# Side chain by side chain: a minibinder for a helix-turn-helix protein

The target is a helix-turn-helix domain-containing protein from Actinomycetes.

Target sequence: MPRHKNTVPLPRTSDPLLTIPEVLAELQVSRSTFDDWRKKGLAPRYSKLPNGQLRVRRSDFDTWLAARVEEVA

Starting minibinder: DAAFRRLIGGLSIGLVARLIRVLKAKIRQLQREYRRLMRQGDYRGAARTMRRVERLQRYREIAIEIYKQKKRALEAALLQ

Every structure and binding outcome here is a computed prediction, with no laboratory measurement behind it.

## Binder helices 1 and 2

Step 1. For binding, is R18Y an improvement or a regression over the starting design?

Result: A predicted regression. The binder's Arg18 forms a salt bridge with the target's Asp62 and lies against its Arg58, despite their like charges. With tyrosine, no reliable bound arrangement emerges, suggesting that the salt bridge outweighs the repulsion. The starting design remains the parent sequence, the best so far and the base for the next mutation.

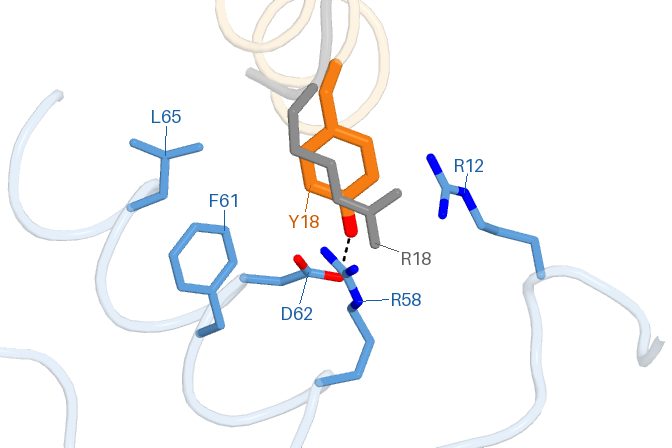
R18Y near target Arg58, Phe61, Asp62 and Leu65, with the old side chain gray, the new one orange and target residues blue. Throughout, dashed lines are the polar contacts of just the one model drawn; some don't hold up in repeat predictions, and the text doesn't count them.

Step 2. Is F4V worth synthesizing if the goal is tighter binding?

Result: Yes, it is predicted to bind better. In binder helix 1, Phe4 rests on target Val69, whereas the smaller valine meets target Ala73. Binder Ala3 gains contact with target Val72, and binder Leu7 with target Arg68, so removing the ring may let the helix settle differently. F4V is carried forward.

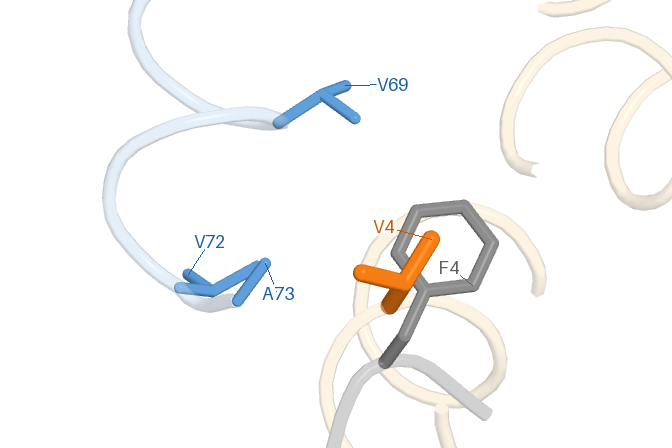
F4V beside target Val69, Val72 and Ala73.

Step 3. How does A3W alter the interaction with the target?

Result: The predicted interaction is diminished. Tryptophan touches target Val72 just as alanine does, but its neighbors rearrange. Binder Val4 trades target Ala73 for Val72, and binder Leu7 trades target Val72 for Val69. The large ring may disturb the fit of helix 1.

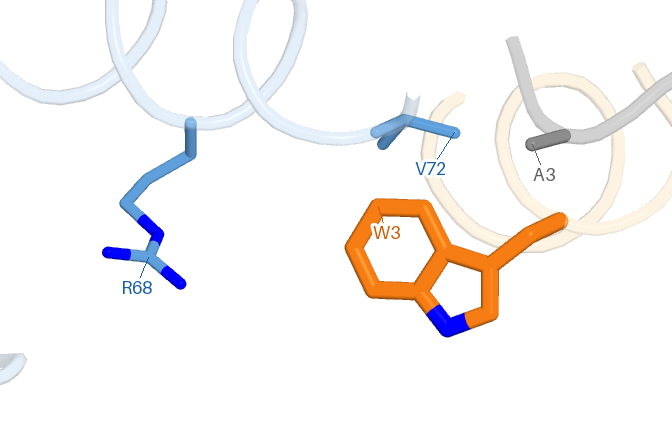
A3W beside target Arg68 and Val72.

Step 4. Is R18M+L19I+R32F an improvement or a regression over the parent sequence?

Result: A large predicted regression, with no dependable placement on the target. Methionine cannot form binder Arg18's salt bridge, and isoleucine changes the shape that binder Leu19 presents to target Leu65 and Val69. Binder Arg32 has no stable target contact, making the first two mutations likelier causes, though neither is isolated.

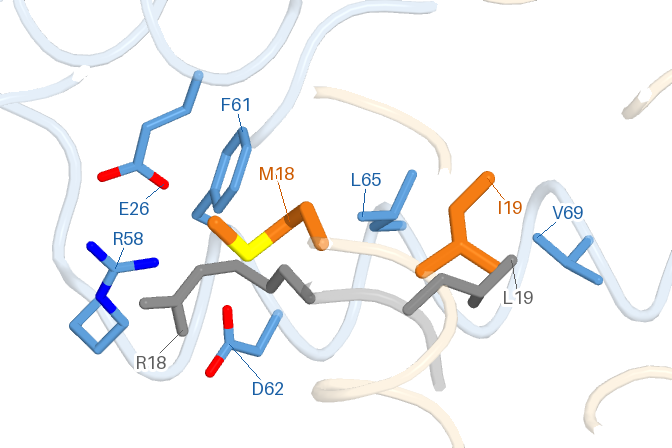
R18M and L19I near target Arg58, Asp62, Leu65 and Val69.

Step 5. Is A3L worth making for tighter binding?

Result: No, it is expected to bind worse. Leucine keeps the contact with target Val72, while binder Leu7 reaches target Val69 and binder Arg55 pairs with target Glu70. Those gains do not explain the decline, but taken with A3W it suggests that this position prefers a small side chain.

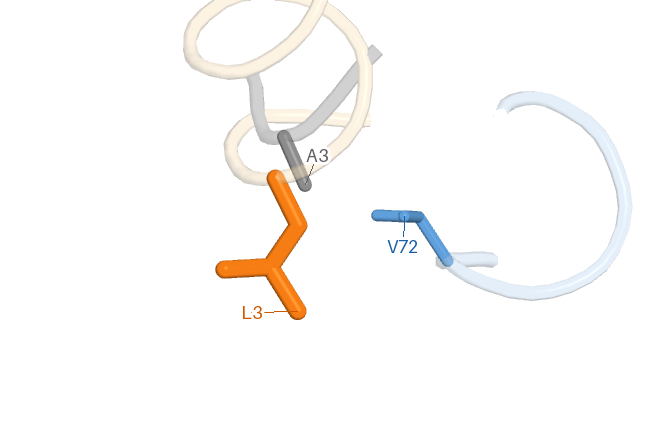
A3L beside target Val72.

## The binder's first loop and its flanking helices

Step 6. What does L11M do to the interaction?

Result: The modelled interaction is enhanced. In the binder's loop, Leu11 only grazes target Gln28 and Leu65, and methionine grazes Leu65 alone. Nearby, binder Leu7 gains contact with target Val69. The flexible, unbranched methionine may help indirectly by letting helix 1 pack better. L11M joins the parent sequence.

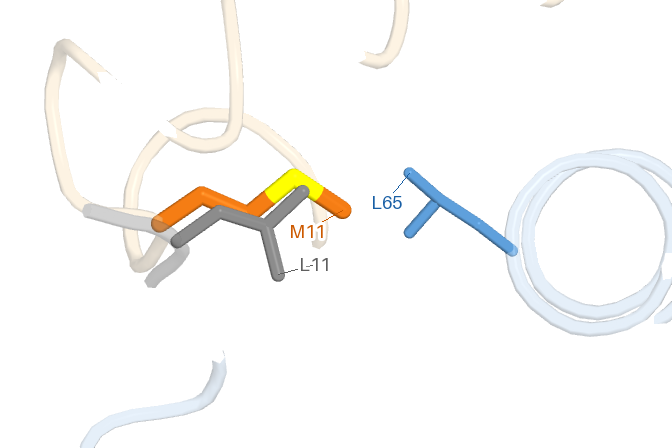
L11M beside target Leu65.

Step 7. Does S12P+R18Y+R21E improve on the parent sequence or fall behind it?

Result: It falls far behind in predicted binding. Binder Pro12 rests on target Gln28, and binder position 21 has no lasting target contact before or after. Binder Tyr18 hydrogen-bonds to target Arg58 and Asp62 and lies against target Phe61 and Leu65. However, the salt bridge is gone, and binder Leu15 loses those same two hydrophobic partners. Tyrosine may be displacing it, although three simultaneous mutations leave the cause open.

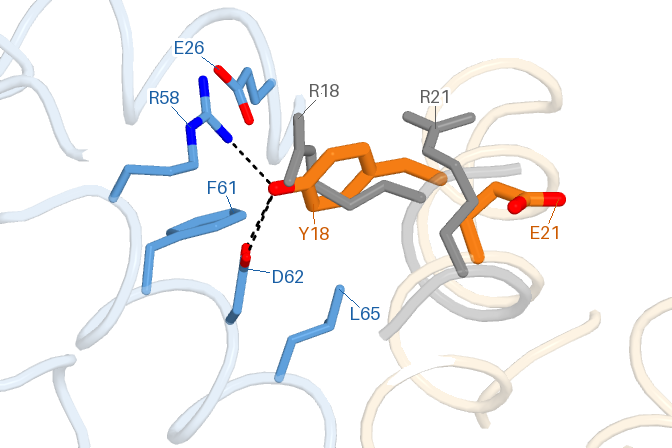
R18Y and R21E near target Glu26, Arg58, Phe61, Asp62 and Leu65.

Step 8. Would L15Q be worth synthesizing as a tighter binder?

Result: No, it is predicted to bind far worse. Binder Leu15, on helix 2, sits against target Phe61 and Leu65. With glutamine, the binding geometry becomes uncertain. A polar amide probably gives up water here without finding hydrogen-bond partners in return.

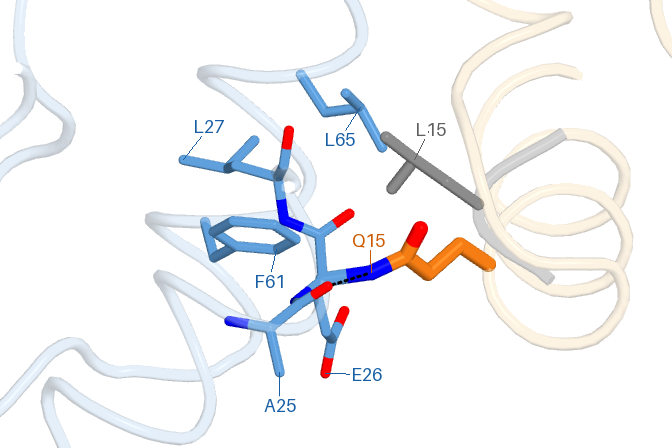
L15Q near target Leu27, Phe61 and Leu65.

Step 9. How does L7Y+S12T+V22I change the interaction?

Result: The computed interaction weakens. Binder Tyr7 keeps leucine's contacts with target Arg68, Val69 and Val72, and binder Ile22 keeps valine's with target Asp62. Binder Thr12 meets target Gln28 more fully than serine does. These similar contacts explain neither the loss nor which mutation causes it.

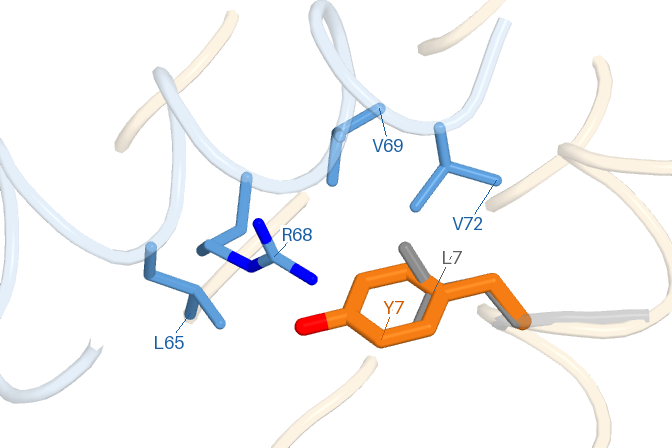
L7Y near target Leu65, Arg68, Val69 and Val72.

## Binder helices 2 and 3

Step 10. Is Y59A an improvement or a regression?

Result: A predicted improvement. On binder helix 3, Tyr59 covers target Val69, Glu70 and Ala73, while alanine only brushes Val69 and Ala73. Binder Val4 now reaches target Val72, and binder Arg55 reaches target Ala73. Meanwhile, binder Ala3 and Leu7 leave target Val72, and Leu7 also leaves target Arg68. As with F4V, removing a ring may give the end of the target chain room to settle. Y59A is kept.

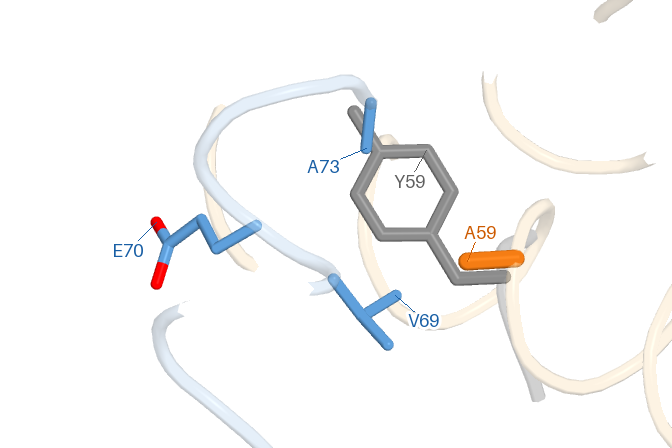
Y59A beside target Val69, Glu70 and Ala73.

Step 11. Is Y43L worth making if affinity is the goal?

Result: Probably not; predicted binding looks unchanged. Neither tyrosine nor leucine at binder position 43 engages the target consistently, which fits a neutral outcome. The parent sequence keeps tyrosine.

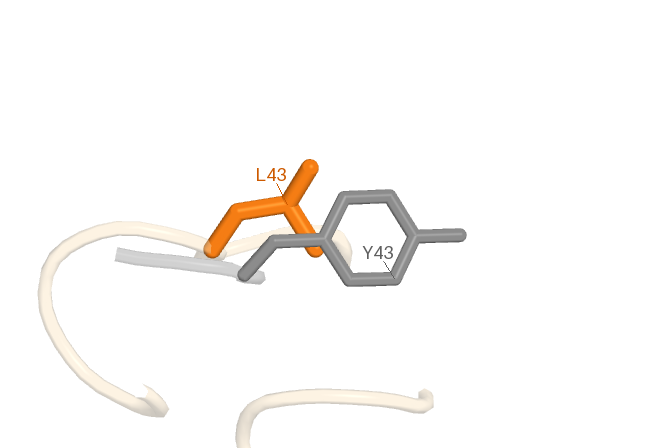
Y43L, with no target residue close enough to be drawn.

Step 12. How does V4W+V22Y+L56R affect the interaction?

Result: The predicted interaction is greatly diminished, and the binder cannot be placed reliably. In the parent sequence, Val4 meets target Val72 and Ala73, Val22 meets target Asp62, and Leu56 meets target Glu70. Replacing two compact valines with aromatics could crowd the interface, but that effect cannot be separated from the new arginine's.

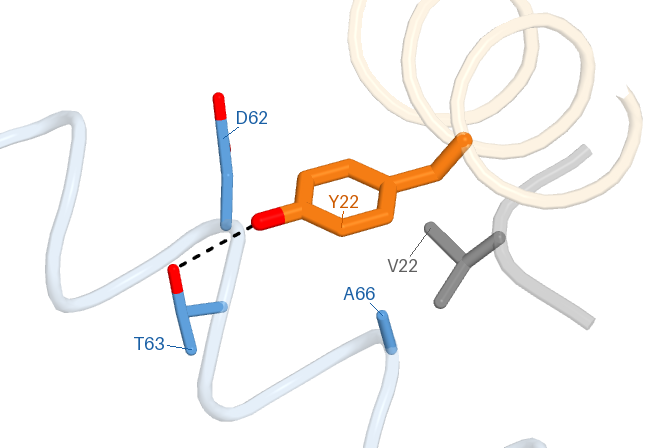
V22Y near target Asp62, Thr63 and Ala66.

Step 13. Is L19F+L23I+R52H a gain or a loss for binding?

Result: A large predicted loss, again without a trustworthy complex. All three sites touch the target in the parent sequence: Leu19 at target Leu65 and Val69, Leu23 at target Ala66, and Arg52 through a salt bridge to target Glu70. Altered packing could be responsible, as could the shorter, mostly neutral histidine.

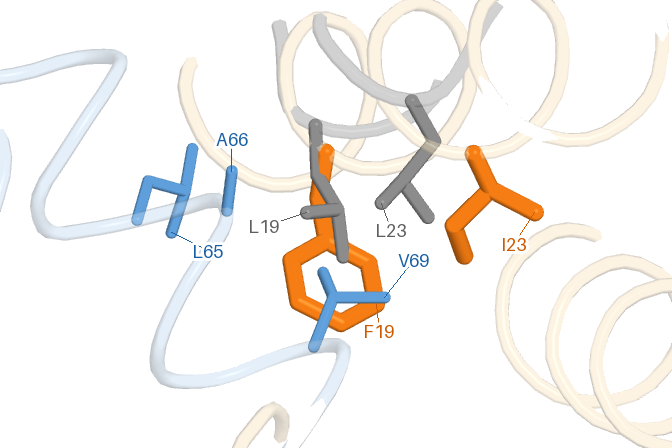
L19F and L23I near target Leu65, Ala66 and Val69.

## Around the target's Glu70

Step 14. Is L56F worth synthesizing for tighter binding?

Result: Probably not; computed binding is about the same. Phenylalanine lies against target Glu70 as leucine does. Binder Leu7 regains target Arg68 and Val72 while binder Leu23 loses target Ala66, changes that may offset each other. Leucine stays.

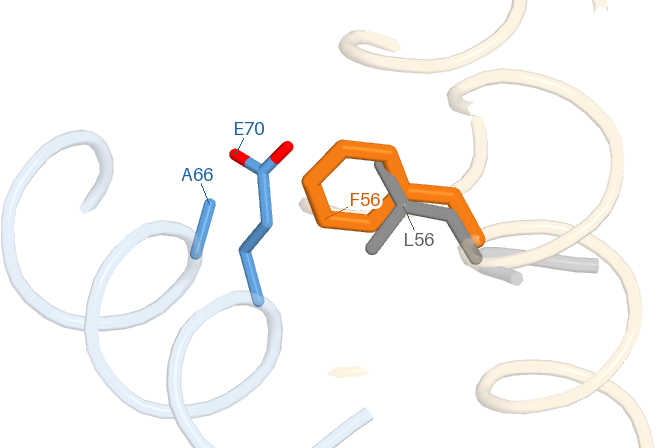
L56F beside target Ala66 and Glu70.

Step 15. How does R55K alter the interaction?

Result: It leaves the predicted interaction essentially unaltered. Binder Arg55 forms a salt bridge with target Glu70 and touches target Ala73. Lysine loses the bridge but keeps the Ala73 contact and adds a hydrogen bond to that residue's backbone, apparently an even trade. Arginine is retained.

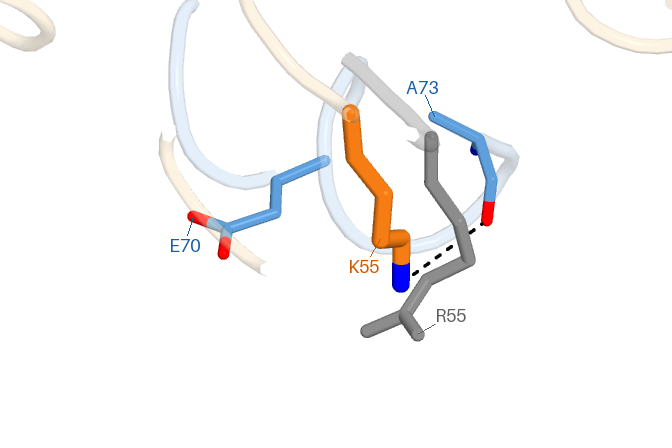
R55K beside target Glu70 and Ala73.

Step 16. Is L56W an improvement or a regression over the parent sequence?

Result: A modelled regression. Tryptophan reaches target Ala66 as well as Glu70, but binder Ser12, Leu23 and Arg55 lose their packing against target Gln28, Ala66 and Ala73, respectively. The neutral L56F also costs the Leu23 contact, so wider disturbance from the bigger ring is the likelier explanation.

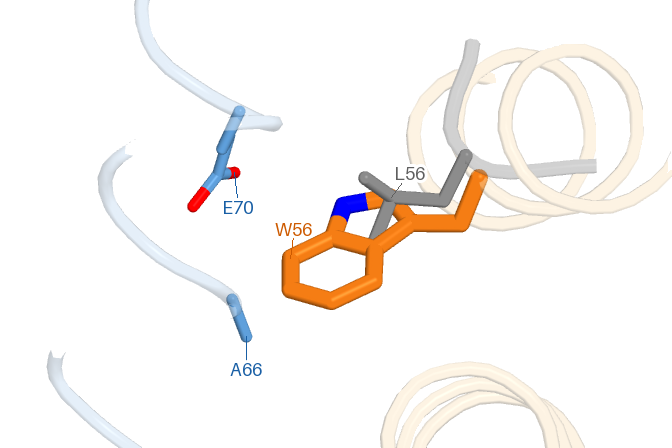
L56W beside target Ala66 and Glu70.

## Around the target's Asp62 and Gln28

Step 17. Would V22H be worth making as a tighter binder?

Result: No, it is predicted to bind worse. Histidine keeps binder Val22's contact with target Asp62 and adds a hydrogen bond to it, and binder helix 1 and the loop also gain contacts. None of this explains the decline, though fitting a larger, polar ring here may cost more than the bond repays.

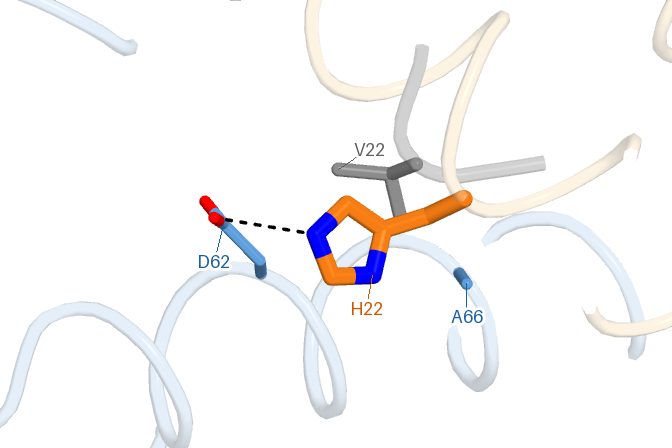
V22H beside target Asp62 and Ala66.

Step 18. What does S12P+Y43F+Q69R do to the interaction?

Result: The predicted interaction is enhanced. Binder Pro12 lies against target Gln28, as serine does in the parent sequence, and binder positions 43 and 69 have no stable target contact before or after. Proline may stiffen the loop in a useful shape, but the contacts show no clear cause and no single mutation can take the credit. All three are carried forward.

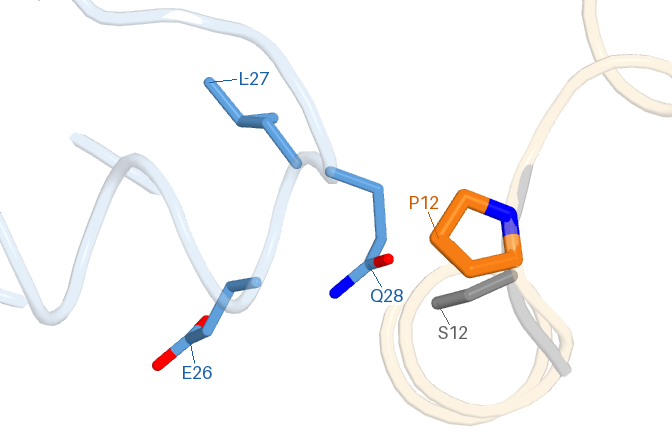
S12P near target Glu26, Leu27 and Gln28.

Step 19. Is V22A an improvement or a regression?

Result: Neither; it is predicted to perform on par. Alanine still touches target Asp62, and binder Arg18 gains contact with target Phe61 and Leu65. A smaller side chain seems sufficient here, but with no clear gain the parent sequence keeps valine.

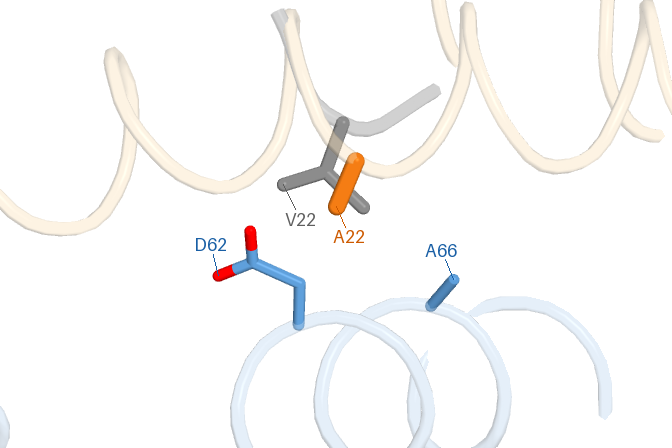
V22A beside target Asp62 and Ala66.

## The whole interface

The best design in the series comes from step 18. It carries F4V+L11M+S12P+Y43F+Y59A+Q69R, has a confidently modelled interface and is predicted to bind far better than the start.

Its sequence: DAAVRRLIGGMPIGLVARLIRVLKAKIRQLQREYRRLMRQGDFRGAARTMRRVERLQRAREIAIEIYKRKKRALEAALLQ

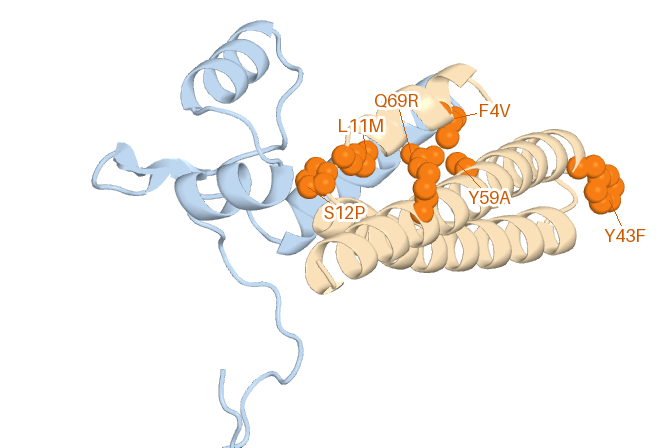
The final complex, with the target pale blue, the binder pale orange and side chains that differ from the start as orange spheres.

What does this target want from a binder? The predictions favor leucines along its hydrophobic surface. Binder Leu15 covers target Leu27, Phe61 and Leu65, binder Leu19 covers target Leu65 and Val69, and binder Leu23 meets target Ala66. Binder Leu7 extends the packing to target Arg68 and Val69. The evidence is clearest for Leu15, since the others change only in combinations.

Beside that surface, the predictions favor positive partners for the target's acids: binder Arg18 for target Asp62 and, less certainly, binder Arg52 for target Glu70. Every variant lacking Arg18 fares worse. At binder position 55, near target Ala73, arginine and lysine serve about equally well.

Near the end of the target chain, compact side chains are favored, with alanine at binder positions 3 and 59 and valine at 4. Binder position 22 accepts valine or alanine, and position 56 leucine or phenylalanine. The binder's loop does better with Met11 and accommodates Pro12 against target Gln28, though proline's own contribution is unresolved.

The predictions argue against polar glutamine at binder position 15, losing the charge at 18, bulk at 3, histidine at 22 and tryptophan at 56. Extra contacts alone are a poor guide, since several variants add them and still fall behind. The favored design keeps its central leucines and salt bridges and leaves room around the target's Val69, Val72 and Ala73.